# Reshaping a minibinder for sigma-70 region 4

The starting design is a 65-residue minibinder that lays two helices against its target, sigma-70 region 4 type 2 from Bacillota. All structures and binding outcomes here are computer predictions, not measurements.

Starting design: SNFEKIYKKQKKKLKRVLKELFKELKEKGMSKRQEKRFFKMRKKDIRELREAVRRFMERVEEKVQ

Target: MRIEIRGAERLSFRERQVVVLKETGYSTEAIARRLGLAPGTVATLYNRARSKGYEVVIVIDGDPLRLFGEGDEDAPDEGPAGPGGTGADGTEGP

This is the structural model for those sequences.
């Protein structure tokens, strides 16, 4: 599993810097201080980046369809809920 | 911290998507075994998400230096 910024190749170097900091929780003021830019310049870069249509995505590897028809054969060890005294991973809810 | 804020945001997004997926799969008929496997997968995905956020923020710190 990883987090990616889709569309980053359309962004300039400075636009990319602003986007990654913005998407990791930095304020415009904090970005400006960190990059040595005016806050207005940061805002302009961010607006340009947004107009170019970048997207933050969560990439999950694997096939969720394994839940249907295949689970029994691929998971022969159903859980060592046996007396091993180990907290084998509990299935937890929600 | 920024990490906890971003992790909470991404976790909420992931939980919402998985809740919608579970609802759709349950409408199509899920066995109790399939439900158990779904929640096992969900637990794993949420656990992996924390590390994925950490790696992302570390890459950001390195590249913006």
């Amino acid at each position: 599993m990883r987090i990616e910024i889709r569309g980053a190749e359309r962004l300039s170097f400075r636009e990319r810097q602003v986007v990654v900091l913005k998407e990791t929780g930095y304020s415009t003021e904090a970005i400006a201080r960190r990059l040595g830019l005016a806050p207005g310049t940061v805002a302009t870069l961010y607006n340009r980046a947004r107009s170019k249509g970048y997207e933050v995505v969560i990439v999950i590897d694997g096939d969720p369809l394994r839940l249907f028809g295949e689970g029994d054969e691929d998971a022969p060890d159903e859980g060592p809920a046996g007396p091993g005294g180990t907290g084998a991973d509990g299935t937890e809810g929600p | 911290s920024n990490f906890e804020k971003i992790y909470k945001k991404q976790k909420k997004k992931l939980k919402r998507v998985l809740k919608e997926l579970f609802k759709e799969l349950k409408e199509k008929g899920m066995s109790k075994r399939q439900e158990k496997r779904f929640f096992k997968m969900r637990k794993k995905d949420i656990r992996e998400l924390r590390e994925a956020v950490r790696r992302f923020m570390e890459r950001v710190e390195e590249k913006v230096q």

The binder's second helix supplies most of the interface. It runs from target Leu67 and Phe68, past Met1 and the strand residues Ile3, Ile5 and Ile58, to the target helix bearing Val20, Leu21 and Thr24. The first helix adds contacts with target Thr24, Gly25 and Phe68.

Each mutant is made from, and compared with, the best design so far, called the incumbent.

## 1. Lys43 to His

Is Lys43 to His a help, a hindrance, or neither for predicted binding? Neither, really. Neither side chain keeps a steady contact with the target from this spot on the second helix, which probably explains the indifference. The starting design remains the incumbent.

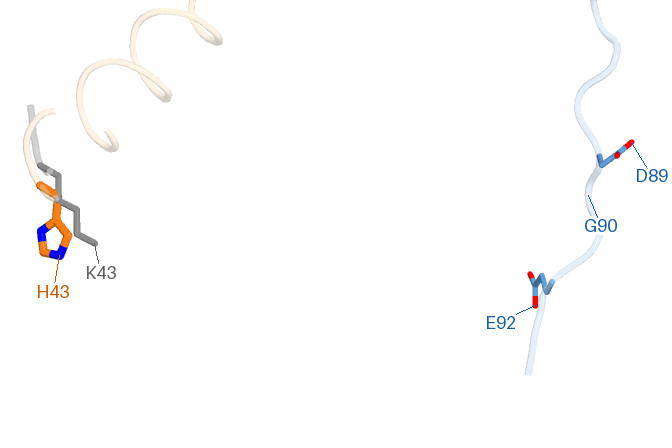
Lys43 to His, with the old side chain in gray, the new one in orange, and target Asp89, Gly90 and Glu92 in blue. Dashes in these pictures mark polar contacts in a single prediction; a bond that most other predictions lack is treated as absent in the text.

## 2. Gln34 to Tyr

Is the Gln34 to Tyr mutant predicted to bind worse than the incumbent? Yes, far worse, and it is dropped. Glutamine lies against target Leu67 and Phe68 and hydrogen-bonds to the Leu67 backbone. With tyrosine, the binder cannot be placed reliably. A rigid ring may be too bulky where a slender amide fits.

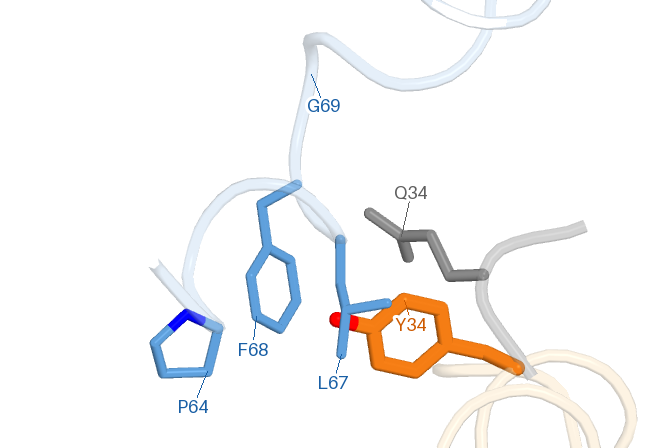
Gln34 to Tyr, laid onto the earlier pose, beside target Pro64, Leu67, Phe68 and Gly69.

## 3. Arg42 to Phe

Does Arg42 to Phe improve predicted recognition of the target? No; recognition is essentially unaffected, and arginine stays. It hydrogen-bonds to the backbone of target Gly93 and touches Pro94, whereas phenylalanine finds no lasting partner. These contacts at the target's very end seem dispensable. So does binder Gln34's hydrogen bond, which also disappears.

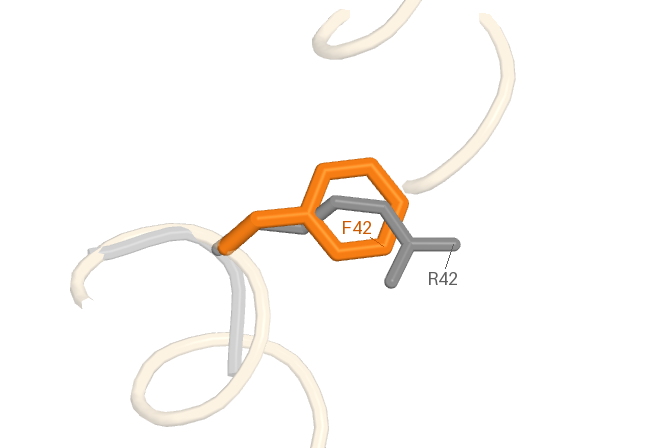
Arg42 to Phe, with the old binder laid onto the new pose.

## 4. Glu61 to Val

What is the verdict on Glu61 to Val: a help, a hindrance, or neither? Neither, by prediction, so the incumbent stands. Glutamate hydrogen-bonds to target Tyr26. Valine has no polar group to do so and only grazes target Tyr26 and Arg34, while binder Gln34 again loses its hydrogen bond. Neither bond appears to contribute much.

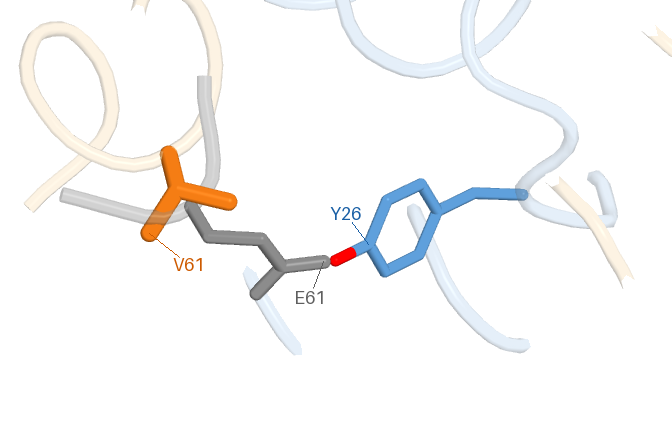
Glu61 to Val near target Tyr26, with the old binder laid onto the new pose.

## 5. Ala52 to Leu

Is the Ala52 to Leu mutant expected to bind worse than the incumbent? Yes, much worse, and alanine is kept. Its methyl group sits against target Met1 and Arg2, and the leucine version yields no dependable binding arrangement. The helix probably passes too close to the target here to admit a larger side chain.

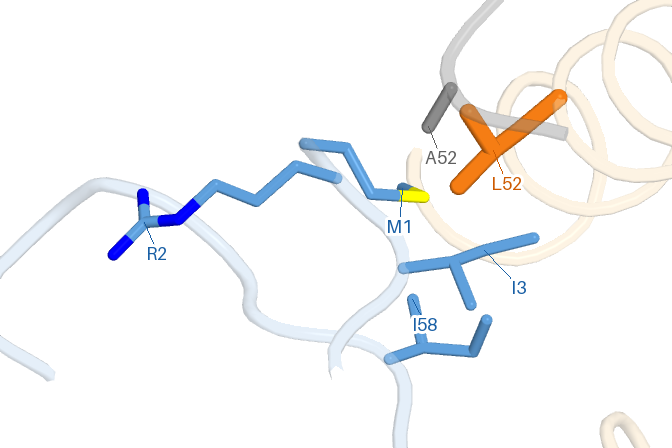
Ala52 to Leu among target Met1, Arg2, Ile3 and Ile58.

## 6. Glu61 to Gln

Does Glu61 to Gln confer better recognition? No; modelled recognition is about the same, and the mutation is left behind. Glutamine keeps glutamate's shape without its charge, and the hydrogen bond to target Tyr26 fades to a faint touch. Together with the valine result, this suggests that position 61 needs neither the charge nor the bond.

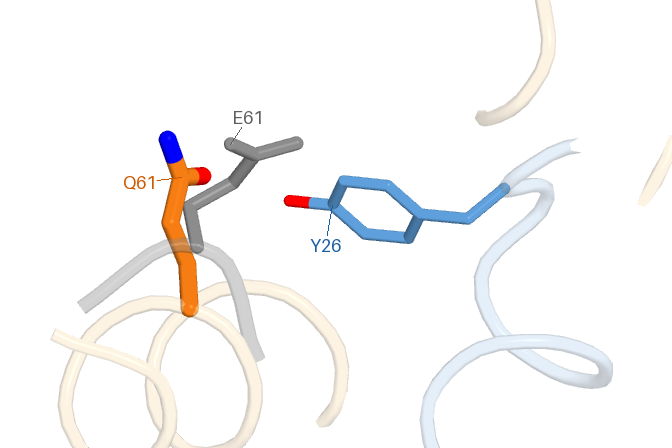
Glu61 to Gln near target Tyr26, with the old binder superimposed on the new pose.

## 7. Val60 to Ile

Does Val60 to Ile help predicted binding, hinder it, or do neither? Neither, really, so valine stays. Both branched side chains rest on target Val20 and Thr24, though in the mutant binder Ala52 loses touch with target Arg2. The extra carbon seems to be accommodated without reaching anything new.

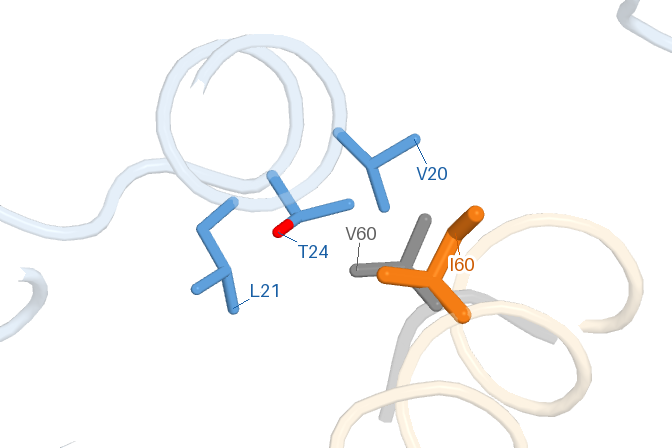
Val60 to Ile beside target Val20, Leu21 and Thr24.

## 8. Leu49 to Phe

Is the Leu49 to Phe mutant a poorer binder than the incumbent? Yes, far poorer by prediction, and it is discarded. Leucine nestles against target Met1 and Ile58, while the mutant has no trustworthy placement. Both side chains are hydrophobic, so the likely trouble is the size and flat shape of the ring.

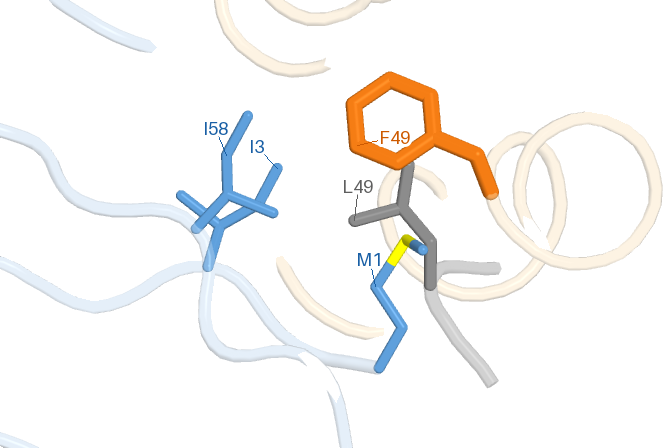
Leu49 to Phe with target Met1, Ile3 and Ile58.

## 9. Gln34 to Ile

Does Gln34 to Ile improve recognition? No, predicted recognition worsens sharply, and glutamine stays. Its neighbours, target Leu67 and Phe68, are hydrophobic, yet isoleucine leaves the binder's position uncertain. Since tyrosine also fares badly, the site may need a flexible, unbranched stem with a polar tip. The hydrogen bond alone is an unlikely explanation, as other mutants lose it harmlessly.

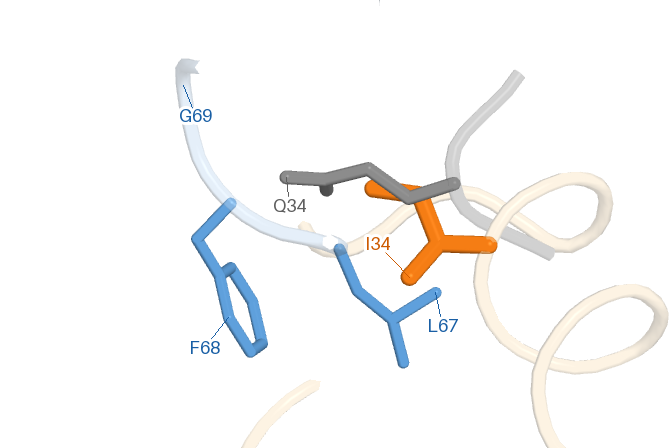
Gln34 to Ile, laid onto the earlier pose, beside target Leu67, Phe68 and Gly69.

## 10. Phe56 to Val

Is Phe56 to Val a help, a hindrance, or neither? A severe hindrance to computed binding, so the ring is retained. Phenylalanine spans target Ile3 and Ile5 on a strand and Thr24 on a helix. With valine, no convincing complex emerges, presumably because it is too short to cover that largely nonpolar surface.

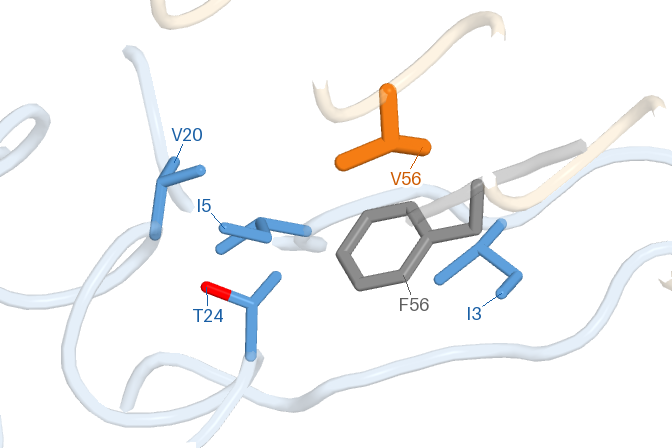
Phe56 to Val among target Ile3, Ile5, Val20 and Thr24.

## 11. Lys63 to Phe

Is the Lys63 to Phe mutant predicted to bind worse than the incumbent? No, it is better, and it becomes the incumbent. Lysine only brushes target Gln17, whereas phenylalanine settles against Phe13, Arg16, Gln17 and Val20. Burying this face of the target helix under a ring plausibly outweighs two losses: binder Gln34's hydrogen bond and binder Ala52's contact with target Arg2.

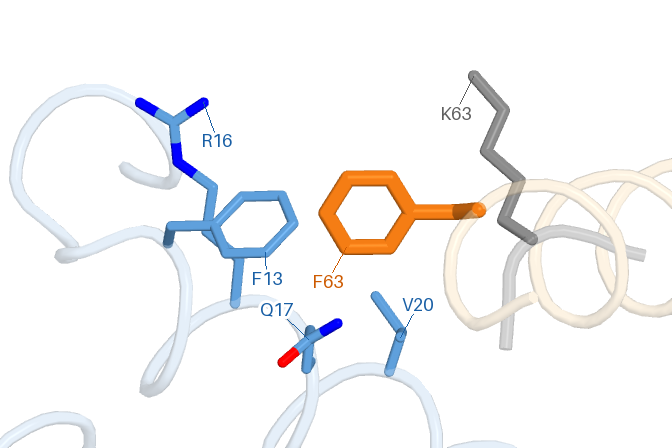
Lys63 to Phe with target Phe13, Arg16, Gln17 and Val20.

## 12. Leu49 to Ile

Does Leu49 to Ile confer improved recognition? Yes, predicted recognition improves, and Ile49 joins Phe63 in the incumbent. Isoleucine meets the same target residues, Met1 and Ile58, while binder Arg33 picks up contact with target Asp72. The local contacts do not explain the gain. Given the phenylalanine result, leucine's volume may suit this site, with isoleucine's branching fitting it more snugly.

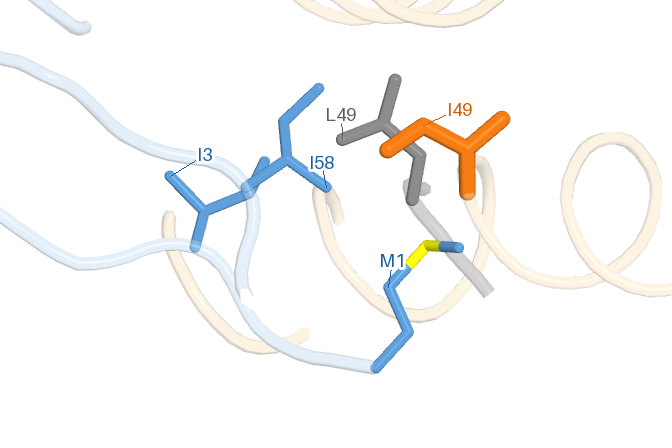
Leu49 to Ile with target Met1, Ile3 and Ile58.

## 13. Lys13 to Met

What is the verdict on Lys13 to Met: help, hindrance, or neither? A hindrance to predicted binding, so lysine stays. In the incumbent it reaches from the first helix to lie along target Ile58 and hydrogen-bond to the backbone of target Val56. Methionine merely skims Val56. It cannot donate that bond, which may be what secures the side chain against the strand.

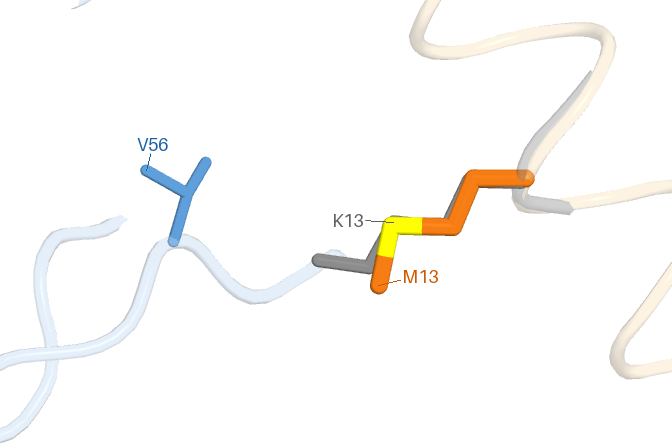
Lys13 to Met near target Val56, with the old binder laid onto the new pose.

## 14. Lys40 to Arg

Is the Lys40 to Arg mutant expected to bind worse than the incumbent? No, it is about equivalent, and it is not adopted. The positive charge is conserved and neither residue engages the target consistently. Binder Arg33 loses its packing and backbone hydrogen bond with target Asp72 at no evident cost.

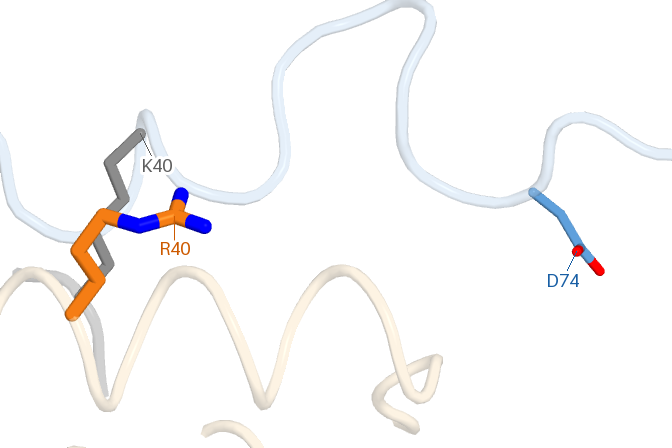
Lys40 to Arg near target Asp74.

## 15. Asn2 to Ile

Does Asn2 to Ile improve recognition? No, computed recognition worsens greatly, and the incumbent stands. Asparagine, at the start of the first helix, touches target Thr24 and Gly25 and hydrogen-bonds to the Thr24 backbone. Isoleucine contacts target Thr24 and Tyr26 without that bond, and binder Arg33 loses its bond to the target Asp72 backbone.

New salt bridges, from binder Lys9 to target Glu23 and binder Arg59 to target Glu4, do not compensate. A small polar residue probably better suits the exposed backbone where the target helix ends.

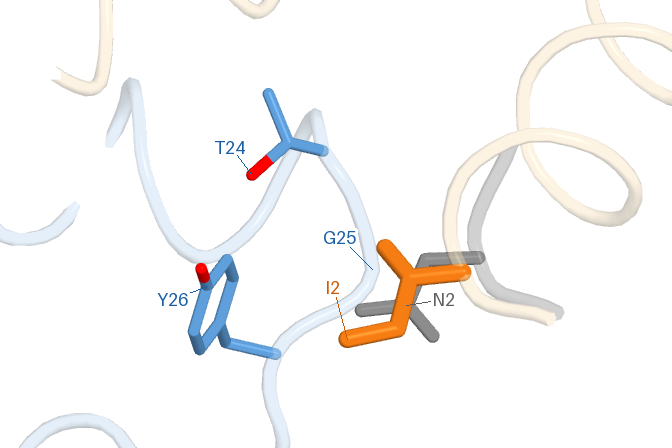
Asn2 to Ile beside target Thr24, Gly25 and Tyr26.

## 16. Met57 to Ser

Does Met57 to Ser help, hinder, or do neither? It hinders predicted binding and is set aside. Methionine leans on target Thr24, which the short, polar serine scarcely reaches. Binder Asn2 also loses its hydrogen bond to that residue, suggesting that methionine's bulk supports the surrounding fit.

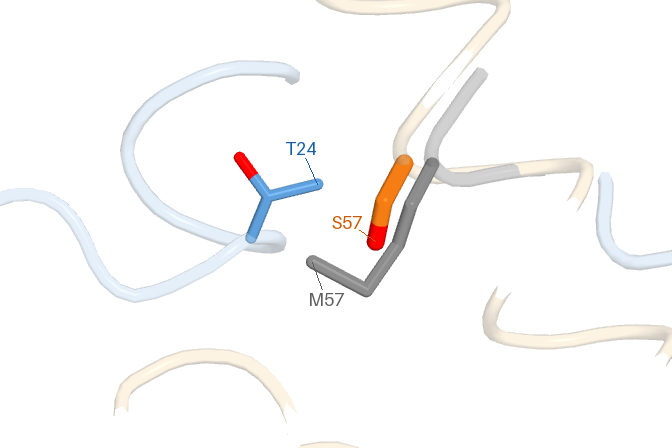
Met57 to Ser beside target Thr24.

## 17. Leu25 to Met

Is the Leu25 to Met mutant a weaker binder than the incumbent? No, the two are predicted to be comparable, and leucine stays. From the first helix, leucine contacts target Phe68. Methionine reaches Leu67 too, and the binder shifts. Either hydrophobic chain seems adequate, so an added contact need not mean an advantage.

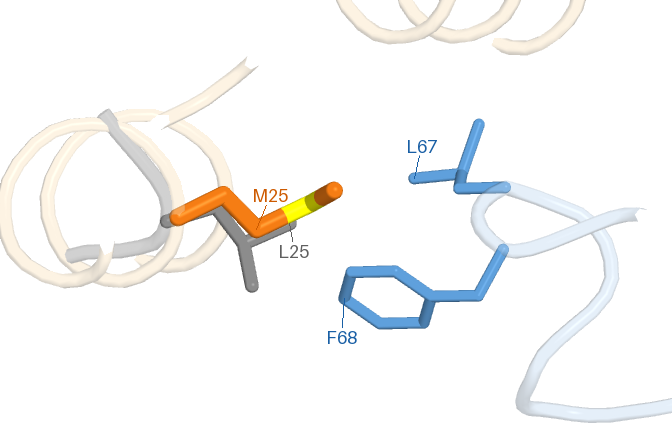
Leu25 to Met near target Leu67 and Phe68, with the old binder superimposed on the new pose.

## 18. Ile6 to Phe

Does Ile6 to Phe confer improved recognition? Yes, modelled recognition improves, making this the incumbent. Isoleucine touches only target Thr24, while the ring extends from the first helix to Ile3 and Glu23 as well. The binder shifts, losing its Asn2 hydrogen bond and its Arg33 packing and backbone bond with target Asp72. Broader coverage of strand and helix probably repays those losses, so the bond alone may not explain Asn2's value.

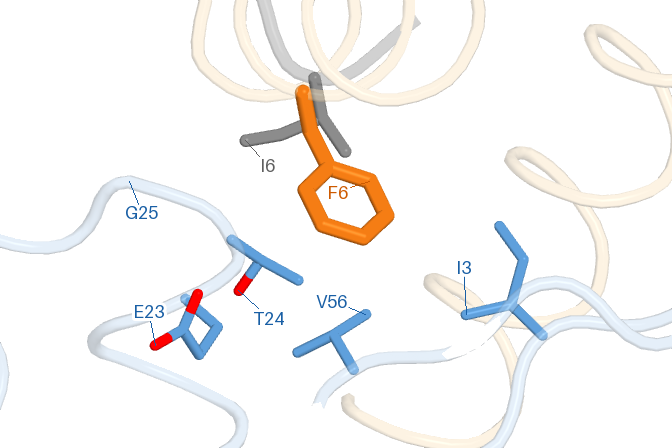
Ile6 to Phe among target Ile3, Glu23, Thr24, Gly25 and Val56.

## 19. Phe38 to Leu

Is Phe38 to Leu a help, a hindrance, or neither? A hindrance to expected binding, so phenylalanine stays. Both residues rest on target Leu67, but the mutant lacks the incumbent's salt bridge between binder Arg33 and target Asp72. Leucine may cover Leu67 less fully, though the contacts do not settle the cause.

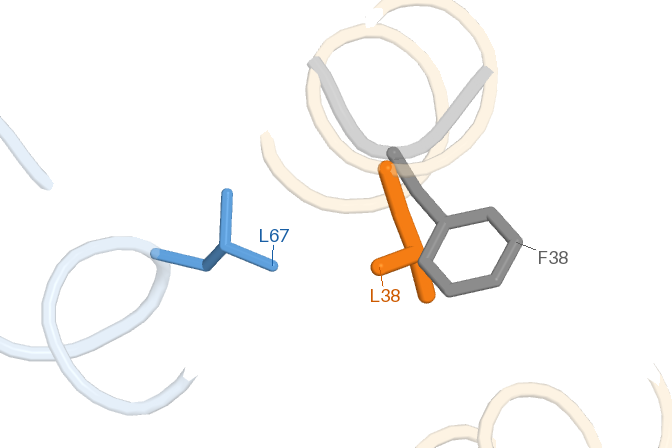
Phe38 to Leu beside target Leu67.

## What this target wants from a binder

The best design is mutant 18, which combines Lys63 to Phe, Leu49 to Ile and Ile6 to Phe. Its predicted binding is far better than that of the starting design, and its interface is modelled with confidence.

Final design: SNFEKFYKKQKKKLKRVLKELFKELKEKGMSKRQEKRFFKMRKKDIREIREAVRRFMERVEEFVQ

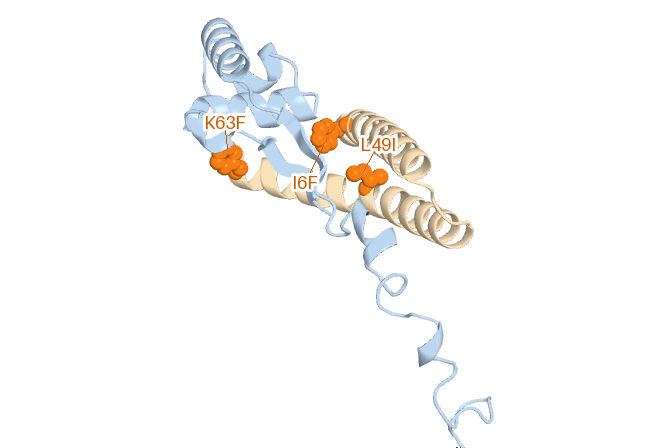
The final complex, with the target in pale blue, the binder in pale orange and the side chains that differ from the start as orange spheres.

The predictions favor broad hydrophobic coverage. Binder Phe6 and Phe56 both link target Ile3 to Thr24, Phe63 covers the helix around target Phe13 and Gln17, and Phe38 rests on target Leu67. Against target Thr24, binder position 57 prefers long, nonpolar methionine to serine. Near target Met1, fit appears to matter more than bulk, favoring isoleucine at binder position 49 and alanine at 52.

They also favor keeping the binder's polar Asn2, Lys13 and Gln34, all near target backbone. Binder positions 25 and 60 accept a similar hydrophobic residue, and 40, 42, 43 and 61 are indifferent to the replacements tried.

The changes to avoid, by these predictions, are enlarging binder residues 49 or 52, shrinking 38, 56 or 57, and putting more hydrophobic side chains at 2, 13 or 34.